How can a binder grip a surface where greasy leucines lie among charged glutamates and aspartates? That is the problem posed by this largely helical site on DarP, the dual-action ribosomal maturation protein of Gammaproteobacteria.

The target sequence is: MSEHHLPPDSIGEHDEEYLGPSKSQVKREAHAAQALGVGLAELDSEALDRLPITDRLRDAVEQLKATRSRGAAKRQRQYIGRLMREEDVEAIETALRRLDPNSPENQRRQMQAEAWRDALIDDHEAITRFIDSYPAVDVQHLRQLQRSARTEAAREEYGKASRALFLEVRDVIEAAGDMNDEGTNPA

The starting binder, a 120-residue nanobody, is: QVQLQESGGGLVQAGGSLRLSCAASGSGFFIFLMGWYRQAPGKEREQVAGISITGTTYYADSVKGRFTISRDNDTVYLQMNSLKPEDTAVYYCAALAYSSENPSTSNRYWGQGTQVTVSS

The two are predicted to dock like this:
Amino acid sequence: MSEHHLPPDSIGEHDEEYLGPSKSQVKREAHAAQALGVGLAELDSEALDRLPITDRLRDAVEQLKATRSRGAAKRQRQYIGRLMREEDVEAIETALRRLDPNSPENQRRQMQAEAWRDALIDDHEAITRFIDSYPAVDVQHLRQLQRSARTEAAREEYGKASRALFLEVRDVIEAAGDMNDEGTNPA
Amino acid sequence: QVQLQESGGGLVQAGGSLRLSCAASGSGFFIFLMGWYRQAPGKEREQVAGISITGTTYYADSVKGRFTISRDNDTVYLQMNSLKPEDTAVYYCAALAYSSENPSTSNRYWGQGTQVTVSS
Repeated sequence: MSEHHLPPDSIGEHDEEYLGPSKSQVKREAHAAQALGVGLAELDSEALDRLPITDRLRDAVEQLKATRSRGAAKRQRQYIGRLMREEDVEAIETALRRLDPNSPENQRRQMQAEAWRDALIDDHEAITRFIDSYPAVDVQHLRQLQRSARTEAAREEYGKASRALFLEVRDVIEAAGDMNDEGTNPA
Repeated sequence: QVQLQESGGGLVQAGGSLRLSCAASGSGFFIFLMGWYRQAPGKEREQVAGISITGTTYYADSVKGRFTISRDNDTVYLQMNSLKPEDTAVYYCAALAYSSENPSTSNRYWGQGTQVTVSS
């Protein structure tokens, strides 16, 4: 049934136009966020240190790990669920995905970074194209890395400078991906 | 140790539908991402769809609008509608998880694969 009654008599229908999540959706989202926060207890300290979580959540997760009592653990999980309301859930999930070196996203980014590293070594002017694609890059630092890698390649040496250039390019590409920018291959 | 068990593959005519499922089992693990990959003969394995523990989804462009991924705890489902012969592949369930054996880094775990064949 495709009746369009919105315009004339629908002033009172304004609430439907601002479609916020239903009560059921809010409960499901809160439960999912709690599941994420509680799941962080399976990570060790090194992995937790790499996540963009608040100190309060970090401490609460450590406390859950140390909790032996079923009742105390239930209360701690509920507390973690409340703390998750203050966390950037999307940032946490993004960080978790980045810890998988074999994900398709990381493989694509690695291939892009390798292609850019090679272009920067082979073509002095490739740096202009890279800066156009990734304007937030530290340009002076990138120029230093490019020069070192080109000098290394001219001597037919392989290793440190090429690796350093790759790591910087990869980090810049990854940072741009956090903003939903897929980045650009060399052209 | 995470173990993945797939079901729901088979033979279907073009335009038909199939629903794949995959249940993860084991103890001492946290699965934050589950999904489906596929590999056609002579081609590389490609991601088809993924879903996080909070319900955030990803779809390959080739299946958007035809496939729907959903998740209930550690079970993931892939509803495949309007199937085409080019969807013929072995479909693999995948999970990205932390476990007590490797708590400092995530690992990707794979199912055995299930054959989907779409005839014209």

Numbering runs sequentially along each chain, not by an antibody scheme. All structures, and the effect of every substitution, come from computer prediction rather than measurement. Each round alters the incumbent, the best design so far, and is compared with it.

True or false: Gly28→Asn with Tyr98→Glu strengthens binding. In the binder, Gly28 of CDR1 grazes target Glu42, while Tyr98 of CDR3 rests against target Leu43, Leu96 and Leu99.

False; predicted binding is far weaker, and no reliable pose emerges. A charge among three leucines is the likely problem, though the two substitutions are not tested separately.

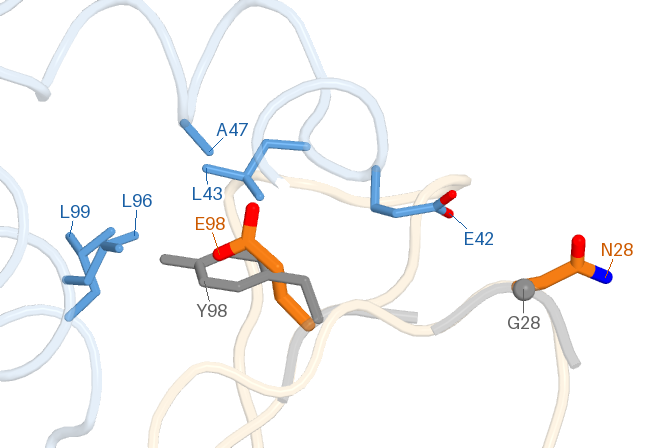
Tyr98→Glu and Gly28→Asn are overlaid on the incumbent's pose near target Glu42, Leu43, Leu96 and Leu99, with old side chains gray, new ones orange and target residues blue. Here and below, any dashes link polar atoms that lie close in one sampled model; the text counts only contacts that most of the models share.

Would dropping Arg108→Tyr mean missing a better binder? This CDR3 arginine forms a salt bridge with target Asp100.

No, the variant is predicted to bind about the same, so arginine stays. The tyrosine lies against target Asn102, Ser103 and Pro104, perhaps making up for the lost charge pair.

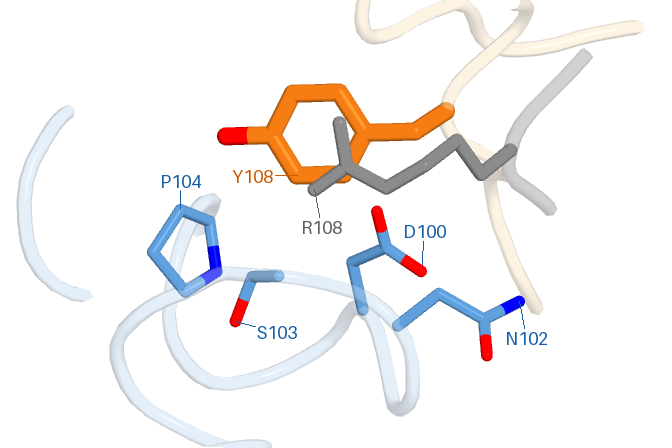
Arg108→Tyr is shown with target Asp100, Asn102, Ser103 and Pro104.

Does Ser52→Ala with Tyr98→Arg weaken binding? Ser52 in CDR2 hydrogen-bonds to target Glu93, and Tyr98 covers the target's leucine cluster.

Yes, computed binding falls sharply, leaving no trustworthy pose. The leucines probably suit a positive charge no better than a negative one, although losing the serine hydroxyl may contribute.

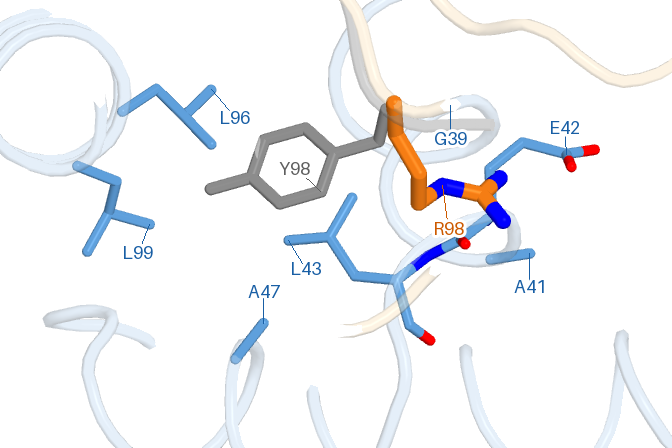
Tyr98→Arg is overlaid on the incumbent's pose near target Leu43, Leu96 and Leu99.

Is Phe32→Leu better than the incumbent, worse, or the same? This CDR1 ring sits against target Leu96 and Arg97.

Worse, by prediction. The variant cannot be placed with confidence, but leucine may be a poor stand-in for the broad, flat face of a ring.

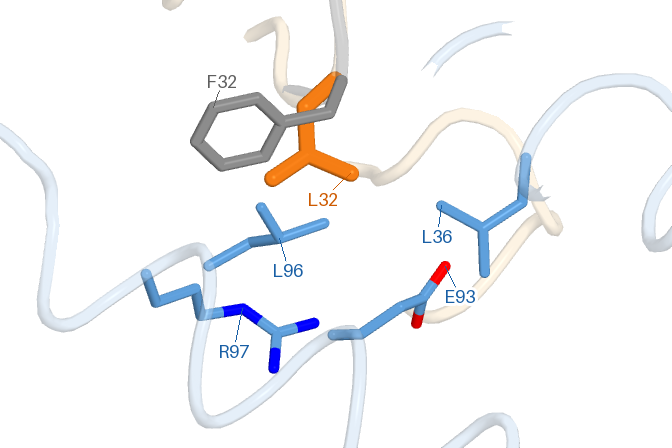
Phe32→Leu is shown with target Leu36, Glu93, Leu96 and Arg97.

Could Tyr98→Phe weaken the interaction? It removes only the hydroxyl from the ring touching target Leu43, Leu96 and Leu99.

Unlikely; binding is predicted to strengthen, and this variant becomes the incumbent. Phenylalanine meets the same leucines, presumably without the cost of drawing a polar group away from water.

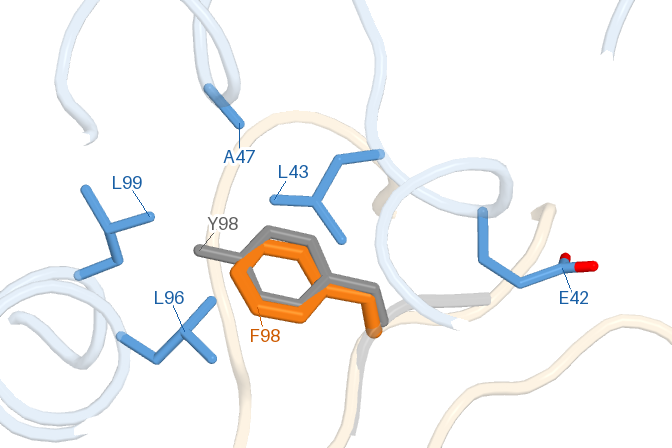
Tyr98→Phe is shown with target Leu43, Leu96 and Leu99.

Does Phe30→Leu raise affinity? Phe30 in CDR1 spans target Leu36, Gly39, Glu42 and Leu43.

It doesn't; modelled affinity drops a long way. Leucine retains only Gly39, and binder Thr54 loses target Leu36. Glycine, having no side chain, leaves a hollow on a helix that a ring may be needed to cover.

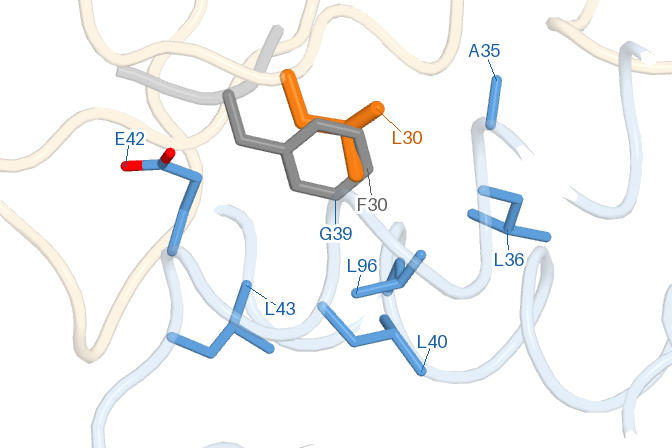
Phe30→Leu is shown with target Leu36, Gly39, Glu42 and Leu43.

True or false: Phe98→Ser, replacing the ring on target Leu43, Leu96 and Leu99, strengthens binding.

False; expected binding is much weaker, with no dependable pose. Serine is probably too small and polar for the cluster. This lone substitution shows that position 98 can suffer without acquiring a charge.

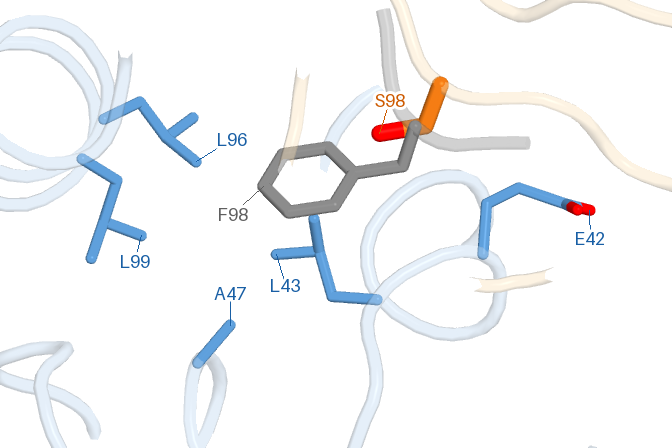
Phe98→Ser is shown with target Leu43, Leu96 and Leu99.

Would skipping Thr105→Ser mean overlooking a better binder? This CDR3 threonine only brushes target Leu99 and Pro101.

No, predicted binding is about level, and threonine remains. Serine settles against target Pro101, suggesting that the missing methyl group contributes little.

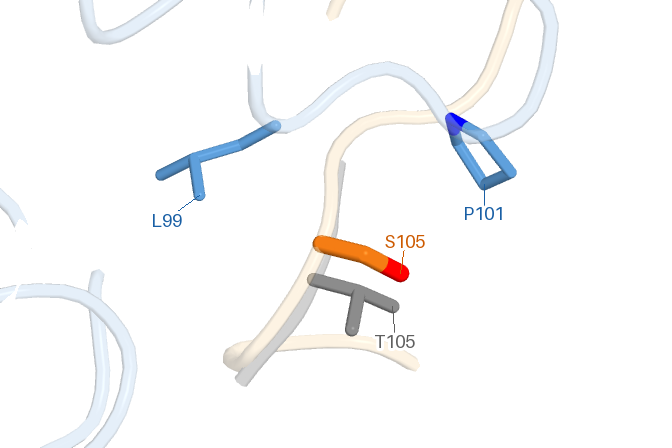
Thr105→Ser is shown with target Leu99 and Pro101.

Does Thr54→Arg with Pro103→Gly weaken binding? Thr54 in CDR2 touches target Ala32, Leu36 and Glu93, hydrogen-bonding to the last. Pro103 in CDR3 leans on target Asp44, and their backbones share a hydrogen bond.

Yes, it is predicted to. Arginine reaches target Val89 and forms a salt bridge with Glu93, but leaves Ala32 and Leu36. Glycine keeps only the backbone bond, and binder Phe30 loses target Leu43. The lost packing seems to outweigh the new charge pair, though neither substitution can be singled out.

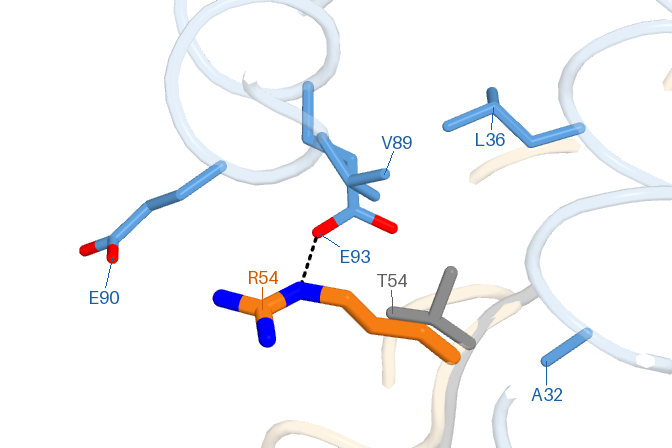
Thr54→Arg is shown with target Ala32, Leu36, Val89 and Glu93.

Is Phe30→Asn better, worse, or the same? It puts a small amide in place of the ring across target Leu36, Gly39, Glu42 and Leu43.

Far worse in the prediction, which yields no convincing pose. Together with the leucine result, this suggests that the position needs both breadth and nonpolar character.

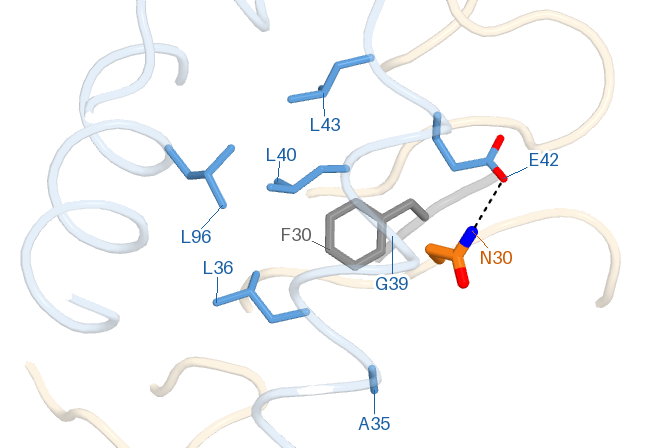
Phe30→Asn is shown with target Leu36, Gly39, Glu42 and Leu43.

Could Phe98→Val with Pro103→Tyr weaken the interaction? The phenylalanine covers the target's leucine cluster, and the proline adjoins target Asp44.

Yes, modelled binding weakens. Tyrosine preserves both the packing and the backbone bond at Asp44, but valine touches target Glu42 and Leu43 while missing Leu96 and Leu99. Binder Phe30 also trades target Leu43 for Ala35. Valine's short reach is a plausible cause, though it is not isolated here.

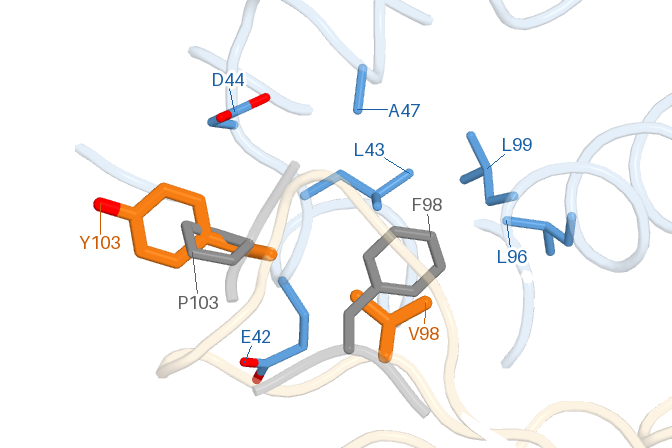
Phe98→Val and Pro103→Tyr are shown with target Glu42, Leu43, Asp44, Leu96 and Leu99.

Does Ser104→Tyr raise affinity? This CDR3 serine sits against target Glu46.

It doesn't; computed affinity falls. Tyrosine leaves Glu46 and merely skims target Asp44 and Ala47, although binder Thr105 gains a hydrogen bond to the backbone of target Leu99. The bulky ring apparently finds no snug place here.

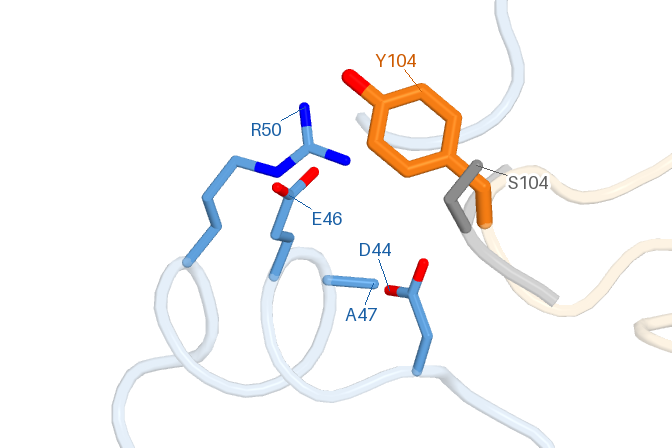
Ser104→Tyr is shown with target Asp44, Glu46, Ala47 and Arg50.

True or false: Phe32→Asp with Ser104→His strengthens binding. The phenylalanine contacts target Leu96 and Arg97, and the serine target Glu46.

False; predicted binding weakens and the pose shifts. Aspartate touches target Leu96 and Glu93, whose like charge probably repels it, while histidine finds no lasting partner. Binder Ser100 gains a backbone hydrogen bond with target Glu42, but binder Pro103 and Ser106 lose their bonds to the target backbone, and Phe30 slips off target Leu43. Either substitution could be responsible.

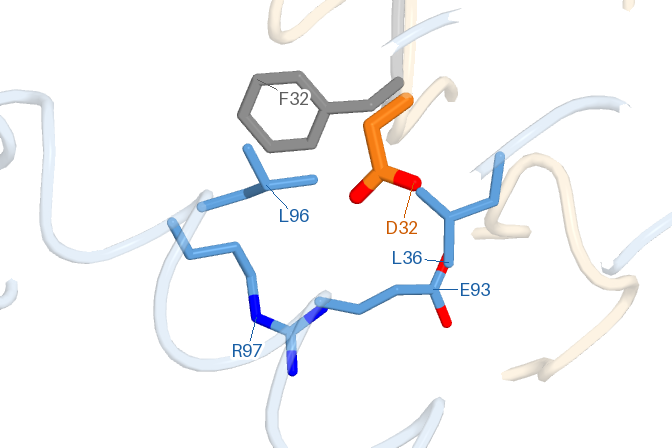
Phe32→Asp is shown with target Glu93, Leu96 and Arg97.

Would leaving out Phe29→Val mean missing a better binder? This CDR1 ring makes only glancing contact with target Glu42.

No, expected binding is about the same, so phenylalanine stays. Valine grazes the same glutamate, and a ring probably matters little where it covers so little target.

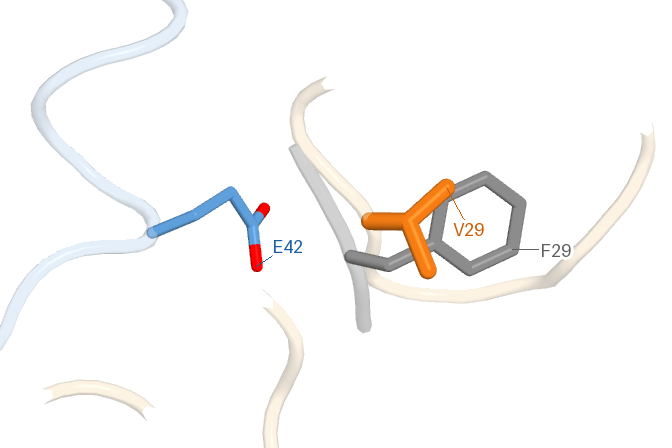
Phe29→Val is shown with target Glu42.

Does Thr54→Met with Asn107→Thr weaken binding? Thr54 touches target Ala32 and Leu36 and hydrogen-bonds to Glu93, whereas Asn107 in CDR3 has no regular partner on the target.

No, predicted binding strengthens, and both substitutions enter the incumbent. Methionine keeps the threonine's neighbours, adds target Ala33 and Val89, and hydrogen-bonds to Glu93 through its backbone. Binder Ile53 moves from target Ala35 to Ala32, and its backbone also bonds to Glu93. Thr107 remains unengaged, so the contacts point toward wider nonpolar packing, but no variant separates the pair.

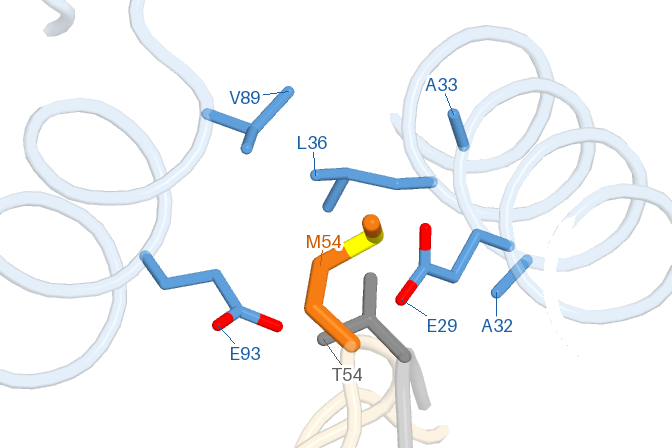
Thr54→Met is shown with target Ala32, Ala33, Leu36, Val89 and Glu93.

Is Ser106→Pro better, worse, or the same? This CDR3 serine lightly touches target Leu99, Asp100 and Pro101.

Better, as computed, and it becomes the incumbent. Proline presses against target Leu99 and Asp100, and binder Ser104 gains a hydrogen bond to target Asp44. The ring likely adds nonpolar contact and may steady the loop by restricting its backbone.

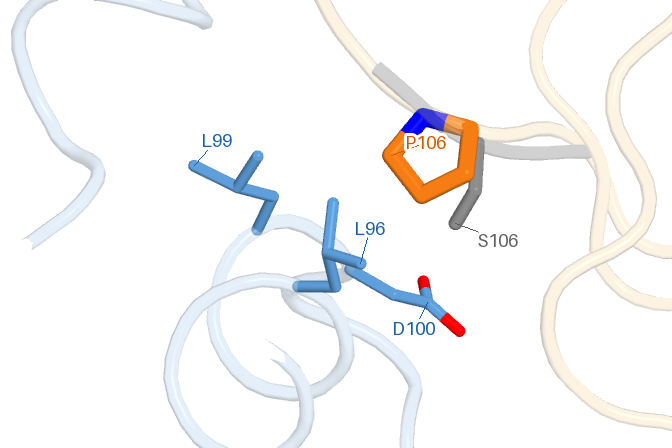
Ser106→Pro is shown with target Leu96, Leu99 and Asp100.

Could Phe30→Trp weaken the interaction? Phe30 now contacts target Leu36, Gly39, Glu42, Leu43 and Leu96.

Unlikely; predicted binding stays similar, and phenylalanine is retained. Tryptophan keeps those contacts and adds target Leu40, while binder Ser104 exchanges its bond to target Asp44 for contact with Glu46. Either aromatic side chain seems broad enough for this patch.

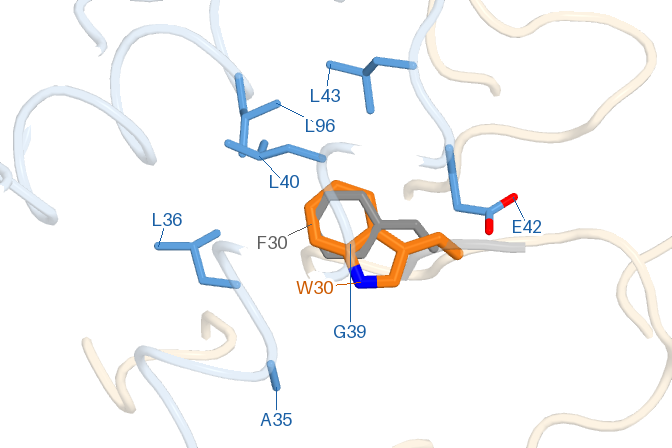
Phe30→Trp is shown with target Leu36, Gly39, Leu40, Glu42, Leu43 and Leu96.

Does Leu33→Ile with Pro106→Tyr raise affinity? Leu33 in CDR1 rests on target Arg97, and Pro106 on target Leu99 and Asp100.

It doesn't; modelled affinity declines. Isoleucine loses steady contact, while tyrosine touches target Leu96, Leu99 and Asp100 and hydrogen-bonds to the Leu96 backbone. Binder Phe32 gains target Glu93, but Phe98 loses target Leu96, and Ile53 returns from target Ala32 to Ala35, giving up its bond to Glu93. Tyrosine may crowd its neighbours, or the lost Arg97 contact may matter.

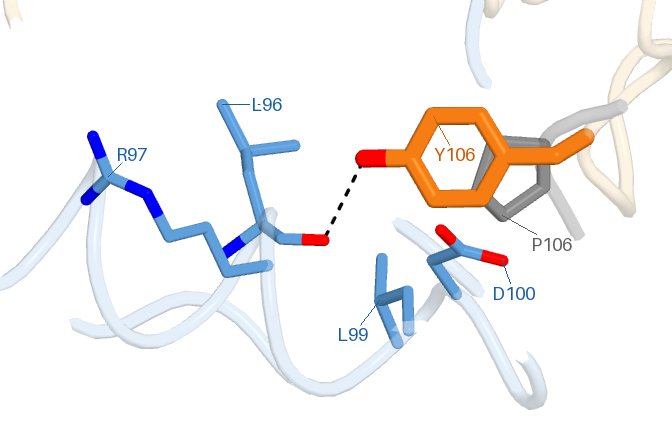
Pro106→Tyr is shown with target Leu96, Arg97, Leu99 and Asp100.

The best design carries Thr54→Met, Tyr98→Phe, Ser106→Pro and Asn107→Thr, and is predicted to bind far better than the start, with a confidently modelled interface.

Its sequence is: QVQLQESGGGLVQAGGSLRLSCAASGSGFFIFLMGWYRQAPGKEREQVAGISIMGTTYYADSVKGRFTISRDNDTVYLQMNSLKPEDTAVYYCAALAFSSENPSTPTRYWGQGTQVTVSS

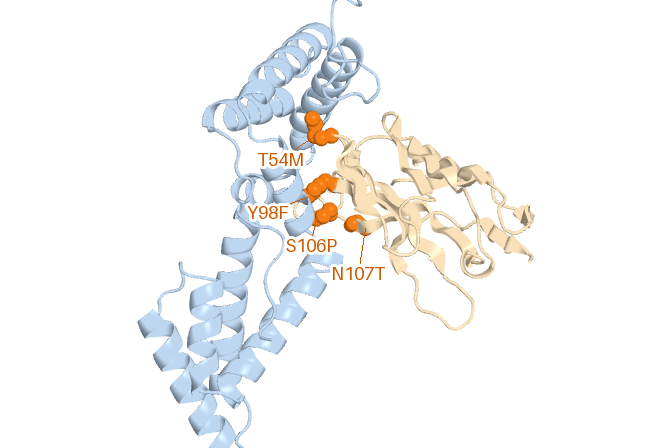
The final complex shows the target in pale blue and the binder in pale orange, with side chains that differ from the start as orange spheres.

What, then, does this target want? The predictions favor aromatic rings over its leucines: phenylalanine or tryptophan at binder position 30, and phenylalanine at 32 and 98. They also favor proline at 106 and, tested only alongside Thr107, methionine at 54. Around this core, CDR2 hydrogen-bonds to target Glu93, and binder Pro103 and Ser104 to target Asp44. Binder positions 29, 105 and 108 tolerate the substitutions tried, even at the cost of a salt bridge. The predictions argue against bulk at 104 and, above all, against replacing the central rings with smaller, polar or charged side chains.